Nanobody design against an HSP90-like ATPase domain protein

The target was a histidine kinase/HSP90-like ATPase domain-containing protein from an Actinomycetes bacterium, possibly just one domain of it.

Target sequence: MDEIEILLLGDLTISVAAPASETLMLLIDMAHELGEISYLDPSAGLLEIVIEFVEEPTSSVLLSMQGRGNATTEVFCSVEPLSGGVSPPADAVARLLHRTLIHADSP

Starting nanobody: QVQLQESGGGLVQAGGSLRLSCAVSGITLSSINQYWYRQAPGKQRELVAIIKPDGGALYADSAKGRFTISRDNTKNTVYLQMDNLKPEDTAVYYCNAIKSRRIYWGQGTQVTVSS

Folding the sequences together gives this model.
Amino acid sequence: MDEIEILLLGDLTISVAAPASETLMLLIDMAHELGEISYLDPSAGLLEIVIEFVEEPTSSVLLSMQGRGNATTEVFCSVEPLSGGVSPPADAVARLLHRTLIHADSP
Amino acid sequence: QVQLQESGGGLVQAGGSLRLSCAVSGITLSSINQYWYRQAPGKQRELVAIIKPDGGALYADSAKGRFTISRDNTKNTVYLQMDNLKPEDTAVYYCNAIKSRRIYWGQGTQVTVSS
Repeated sequence: MDEIEILLLGDLTISVAAPASETLMLLIDMAHELGEISYLDPSAGLLEIVIEFVEEPTSSVLLSMQGRGNATTEVFCSVEPLSGGVSPPADAVARLLHRTLIHADSP
Repeated sequence: QVQLQESGGGLVQAGGSLRLSCAVSGITLSSINQYWYRQAPGKQRELVAIIKPDGGALYADSAKGRFTISRDNTKNTVYLQMDNLKPEDTAVYYCNAIKSRRIYWGQGTQVTVSS
């Protein structure tokens, strides 16, 4: 059975081997494991998650999707703290998102 | 292993109601998000509704106020109650779920709303 391939490209881009509509399902699933969805616009390809971190302030993680043909979607993330402080770096957040996506099992 | 089977579609007049069912096997429904999508002729599949493990629901704009997603954990079944149906709701409706980076789709159930 073919699993959807999910790769981390460079520091900040997640490549998903699926069209944007299917990628959105994966991202929503991931978002519910990590935090609270605060904004969702499927037609614009935008999803914002508020994530509580252990060592850093609670932050807004904005995901934007861009389809690359019918087979692949690239996902970009940006991170801002909800209040003062220093959020995790975006590349650390991208690694967290990628790990969550590739290990998304719910017993 | 994971299987989803939709039922409850049919022909209904505008303003009418239908309840779709999605029987799920191979995974405990209360542990996953469950999705309803639809596909009208000549259009892309579009999100209709989501039910989360905690029971919270999210709806596409086209469904808000008219459709209700719900779950019966004892039957491992998800429902989509569709009220005040319009001709533009005509589509094949799919339930789906994700497990281990795979998207599982049901076979779909046809909903046709006549004017």

The site centred on the target helix spanning S21 to H32, flanked by the N-terminal residues and a stretch near the C-terminus. Both chains are numbered sequentially, without an antibody numbering scheme, and every mutation was in the binder. All structures and outcomes here were computed rather than measured, and real binding may differ.

In the computational screen, I98L+I103V was predicted to strengthen binding. In CDR3, L98 kept isoleucine's contacts with target M25, L26 and D29, while the smaller V103 held target E22 and M25 but released I4. Binder L47 reached target L24, and binder W105 traded packing on M25 for a hydrogen bond to E22. The pair became the working design, though neither mutation could be credited alone.

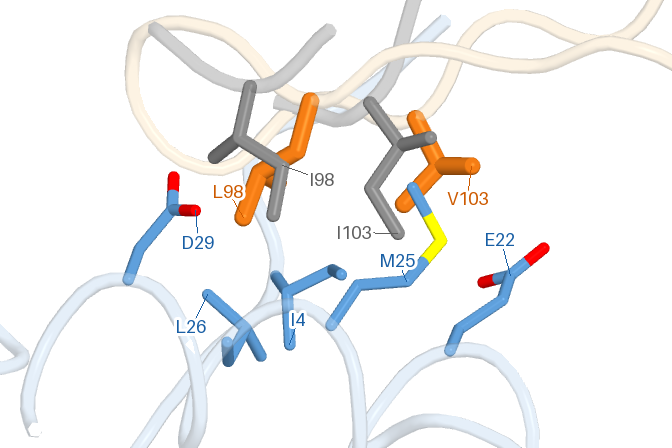
I98L+I103V beside target I4, E22, M25, L26 and D29, with old side chains gray, new ones orange and target residues blue. Only one of the repeated predictions is pictured each time, with dashes for its possible hydrogen bonds; some don't hold up in repeat predictions, and the text doesn't count them.

The predicted affinity of N33H+V103I came out behind the working design. In CDR1, histidine kept asparagine's hydrogen bond to target D29 but only packed against H32, where asparagine had bonded. I103 regained target I4, yet binder Y35, R101 and W105 lost hydrogen bonds, which may have outweighed it.

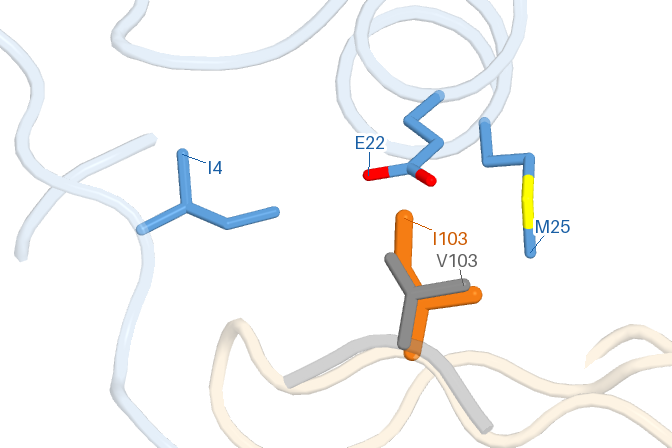
V103I beside target I4, E22 and M25.

The expectation for K52F+G56K was stronger binding, and both CDR2 mutations were carried forward. K52 had packed on target H32, whereas phenylalanine covered I28 too, plausibly a better match for that partly nonpolar surface. K56 only grazed target H32 and E36, and binder Y35 lost its hydrogen bond to D29.

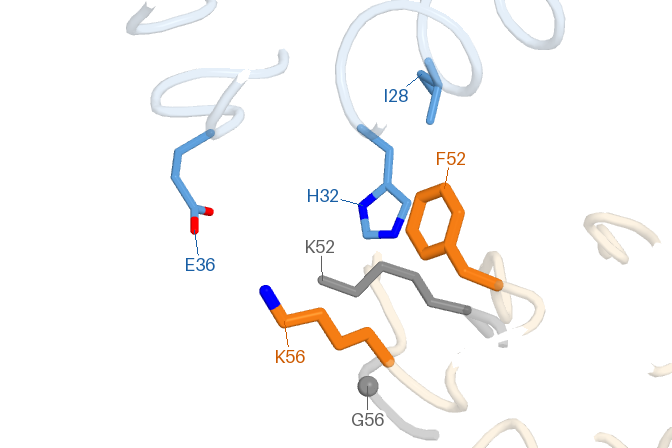
K52F+G56K beside target I28, H32 and E36.

The S100G form performed better than the working design in the prediction and replaced it. Serine had made a backbone hydrogen bond with target D105, while glycine merely brushed target L26, A104 and D105. The contacts did not explain the gain; glycine may have eased the CDR3 turn.

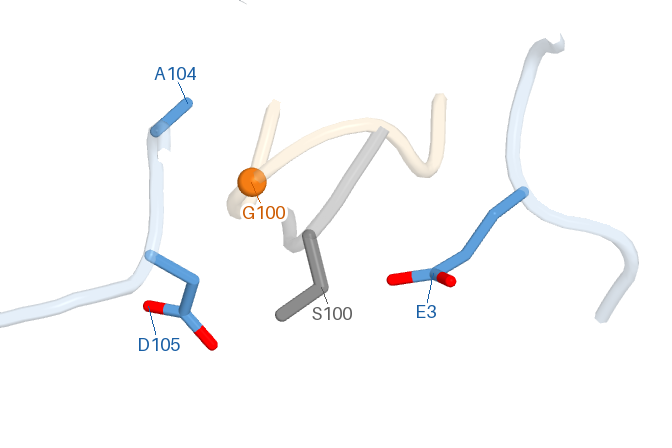
S100G beside target E3, A104 and D105.

With I50E+V103N in place, the binder was expected to bind far more weakly. I50 in CDR2 had packed on target I28, and V103 on E22 and M25. The nanobody now adopted a different pose, with E50 forming a salt bridge to target R95 and N103 hydrogen bonding to target R99 and the D105 backbone. Polar replacements probably suited the original nonpolar contacts poorly.

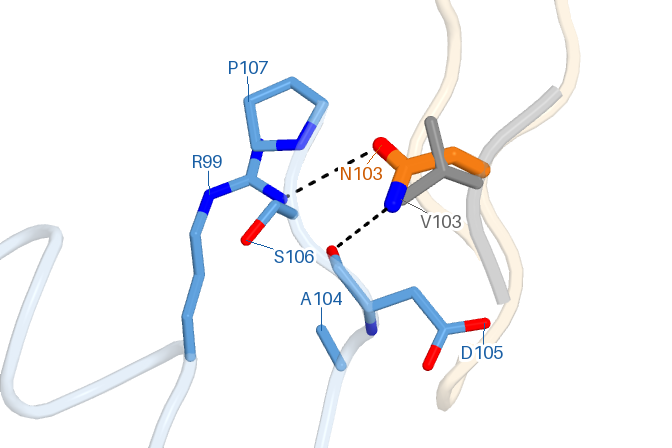
V103N near target R99, A104, D105, S106 and P107, with the old binder laid onto the new pose.

I32V appeared roughly neutral for predicted binding and was not kept. Neither side chain at this CDR1 position made steady contact with the target.

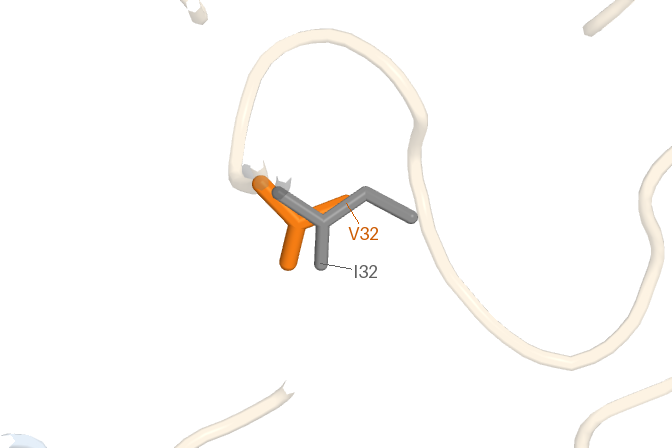
I32V, with no target residue close enough to draw.

In the screen, L98I+V103I was predicted to weaken binding greatly. Restoring the starting isoleucines cost position 98 its contact with target D29, while position 103 recovered target I4. These modest shifts hardly explained so large a drop, but the result reinforced the preference for leucine and valine as a pair.

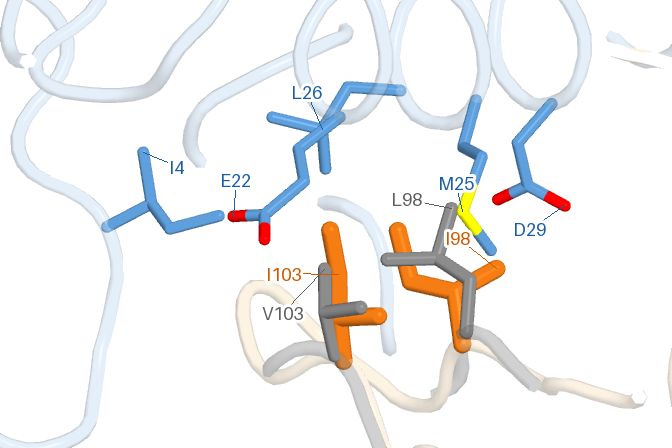
L98I+V103I beside target I4, E22, M25, L26 and D29.

For G100Y+R102K, computed affinity fell below that of the working design. Tyrosine packed on target D105, which glycine had only skimmed. Arginine had packed on target M1 and E3 and hydrogen bonded to the M1 backbone; lysine lay against D2 and E3 without that bond. Either the lost anchor or a stiffer turn could have been responsible.

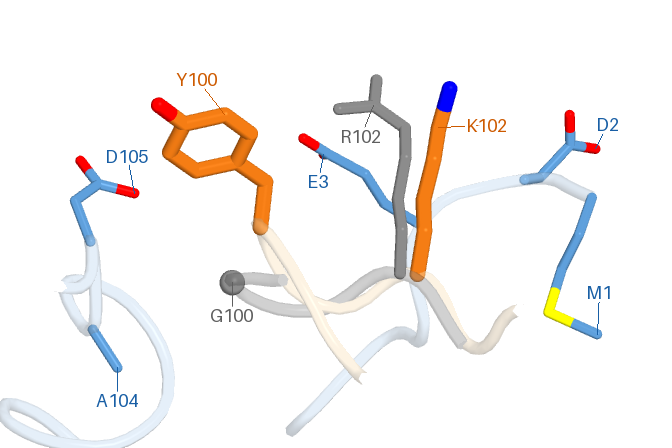
G100Y+R102K beside target M1, D2, E3, A104 and D105.

The forecast for V103G was much weaker binding. Removing the side chain ended its packing on target E22 and M25, leaving only a faint touch on M1, and binder N96 also lost M25. Valine evidently helped cover the methionine.

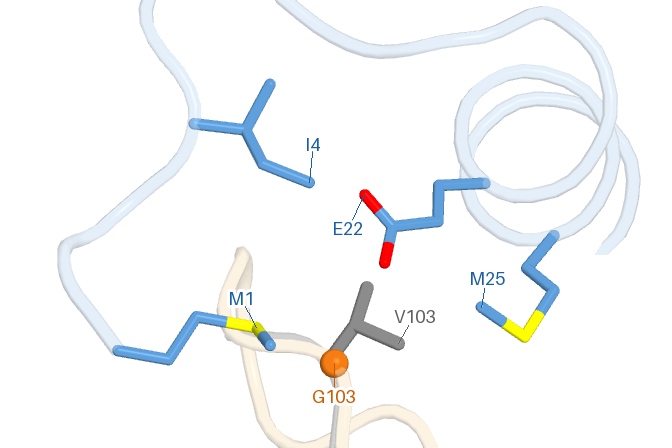
V103G beside target M1, I4, E22 and M25.

The modelled L98I+K99R form performed worse than the working design. I98 reached the same target residues as leucine, neither residue at 99 made steady contact, and binder Y35 gained packing on target I28. Nothing there accounted for the decline, although isoleucine's branching near the backbone might have fitted less well.

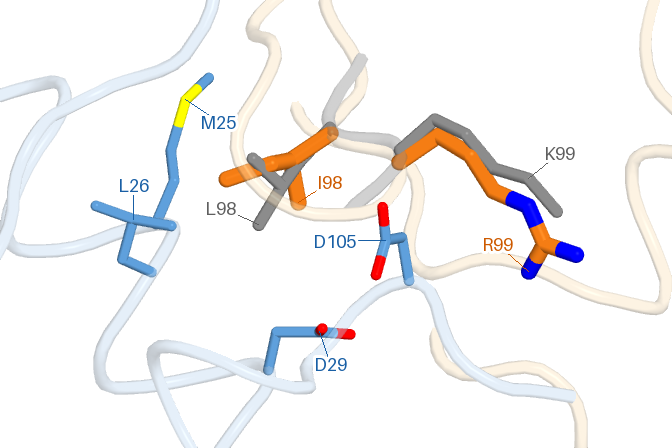
L98I+K99R beside target M25, L26, D29 and D105.

With L98Y+Y104L, the binder was expected to hold the target less tightly. Tyrosine at 98 kept target L26 and D29 but lost M25, suggesting that the ring was a poor fit. Leucine at 104 gave up tyrosine's packing on target M1, and binder R101 lost a hydrogen bond to the target I4 backbone.

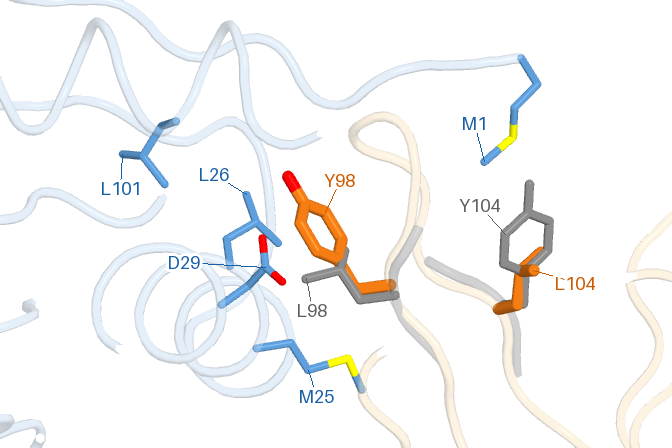
L98Y+Y104L beside target M1, M25, L26, D29 and L101.

F52L+K99G appeared to compromise predicted binding. Leucine retained target H32 but not I28, consistent with the ring being needed to span both. G99 lightly touched the target's tail, where lysine had made no steady contact, and binder I27 and I32 gained packing on target P107, apparently without compensating.

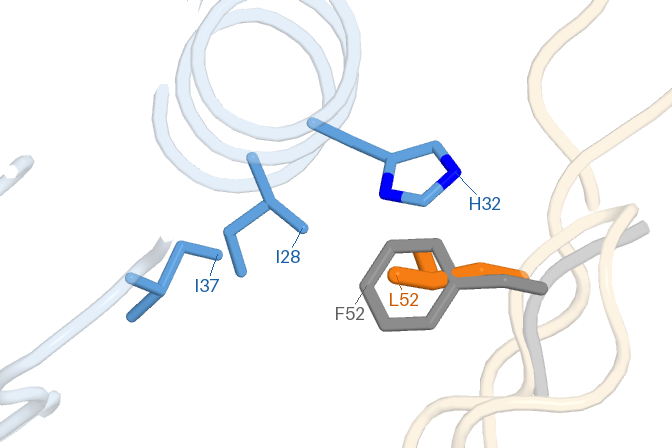
F52L beside target I28, H32 and I37.

In the screen, Q34M was predicted to leave binding about the same, and it was set aside. Neither residue at this CDR1 position engaged the target steadily. Packing between binder W105 and target M25, which had reappeared, was lost at no evident cost.

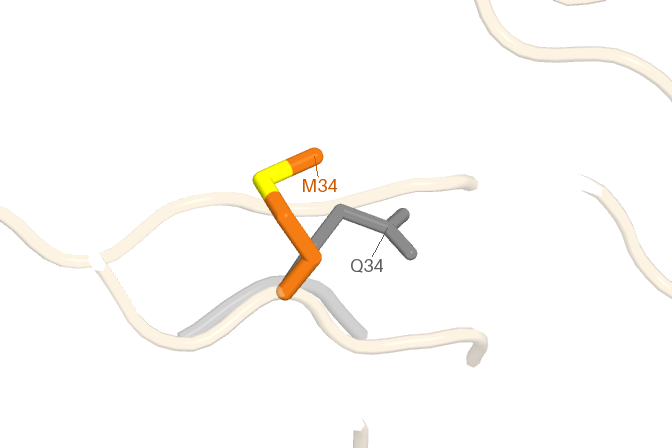
Q34M, with no target residue close enough to draw.

The predicted affinity of Y35F came out ahead, making this candidate the working design. In CDR1, tyrosine had packed on target M25 and hydrogen bonded to its backbone; phenylalanine kept only the packing. The hydroxyl, having already lost target D29, perhaps no longer repaid the cost of burying it.

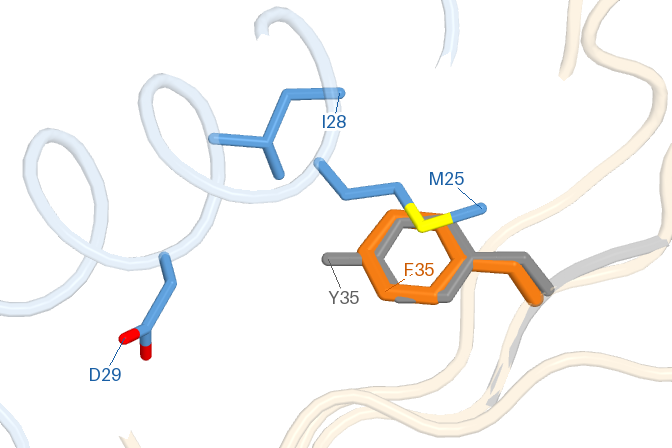
Y35F beside target M25, I28 and D29.

The expectation for F35V+F52D was far weaker binding, and no reliable pose emerged. The rings had covered target M25, I28 and H32. Shrinking one and replacing the other with a charge probably removed too much nonpolar surface, though their effects could not be separated.

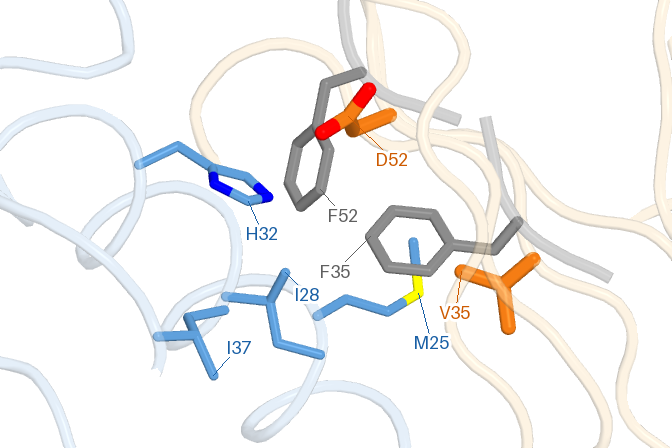
F35V+F52D with target M25, I28, H32 and I37.

The L98S form performed far worse than the working design in the prediction. Serine hydrogen bonded to target D29 but abandoned leucine's packing on M25, L26 and D29, while binder V103 gained target I4. A polar contact seemed a poor substitute for filling this hydrophobic spot.

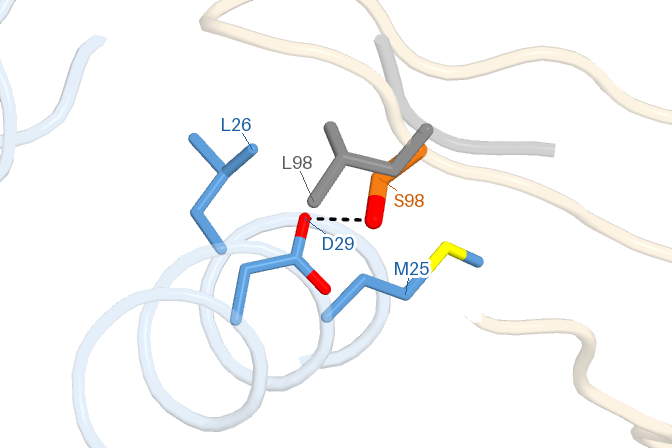
L98S beside target M25, L26 and D29.

The best design overall carried Y35F+K52F+G56K+I98L+S100G+I103V. It was predicted to bind far better than the start, with a confidently modelled interface.

Final nanobody: QVQLQESGGGLVQAGGSLRLSCAVSGITLSSINQFWYRQAPGKQRELVAIIFPDGKALYADSAKGRFTISRDNTKNTVYLQMDNLKPEDTAVYYCNALKGRRVYWGQGTQVTVSS

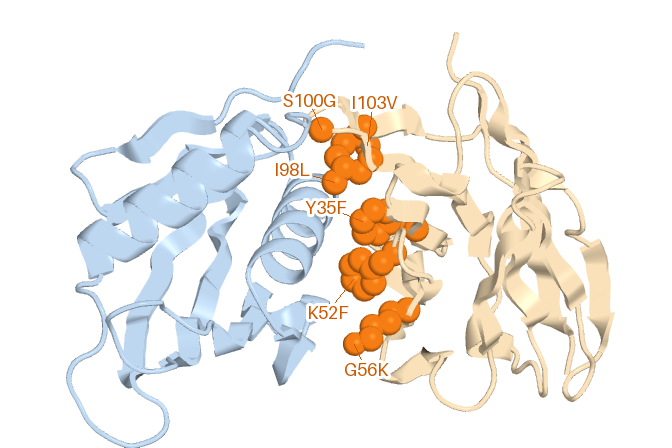
The final complex, with the target pale blue, the binder pale orange and side chains differing from the start as orange spheres.

For this target, the predictions favored nonpolar cover around its M25, supplied by binder F35, L98 and V103 with support from Y37, N96 and W105. Phenylalanine was preferred to tyrosine at 35, and medium aliphatic side chains suited 98 and 103. Farther along the helix, they favored binder I50 against target I28 and an aromatic ring at 52 spanning I28 and H32. Glycine was preferred at binder position 100, while 32 and 34 tolerated the mutations tried.

Polar contacts bordered this core in the final model: binder N33 with target D29, D54 with target H32, K99 with target D105, and R101 and R102 with the target's N-terminus, including a salt bridge from R101 to E3. None was tested by a lone mutation. The predictions argued most clearly against serine at 98 and glycine at 103. Evidence from paired mutations also discouraged acids at 50 or 52, asparagine at 103, tyrosine at 98 and a return to isoleucine at 98 and 103.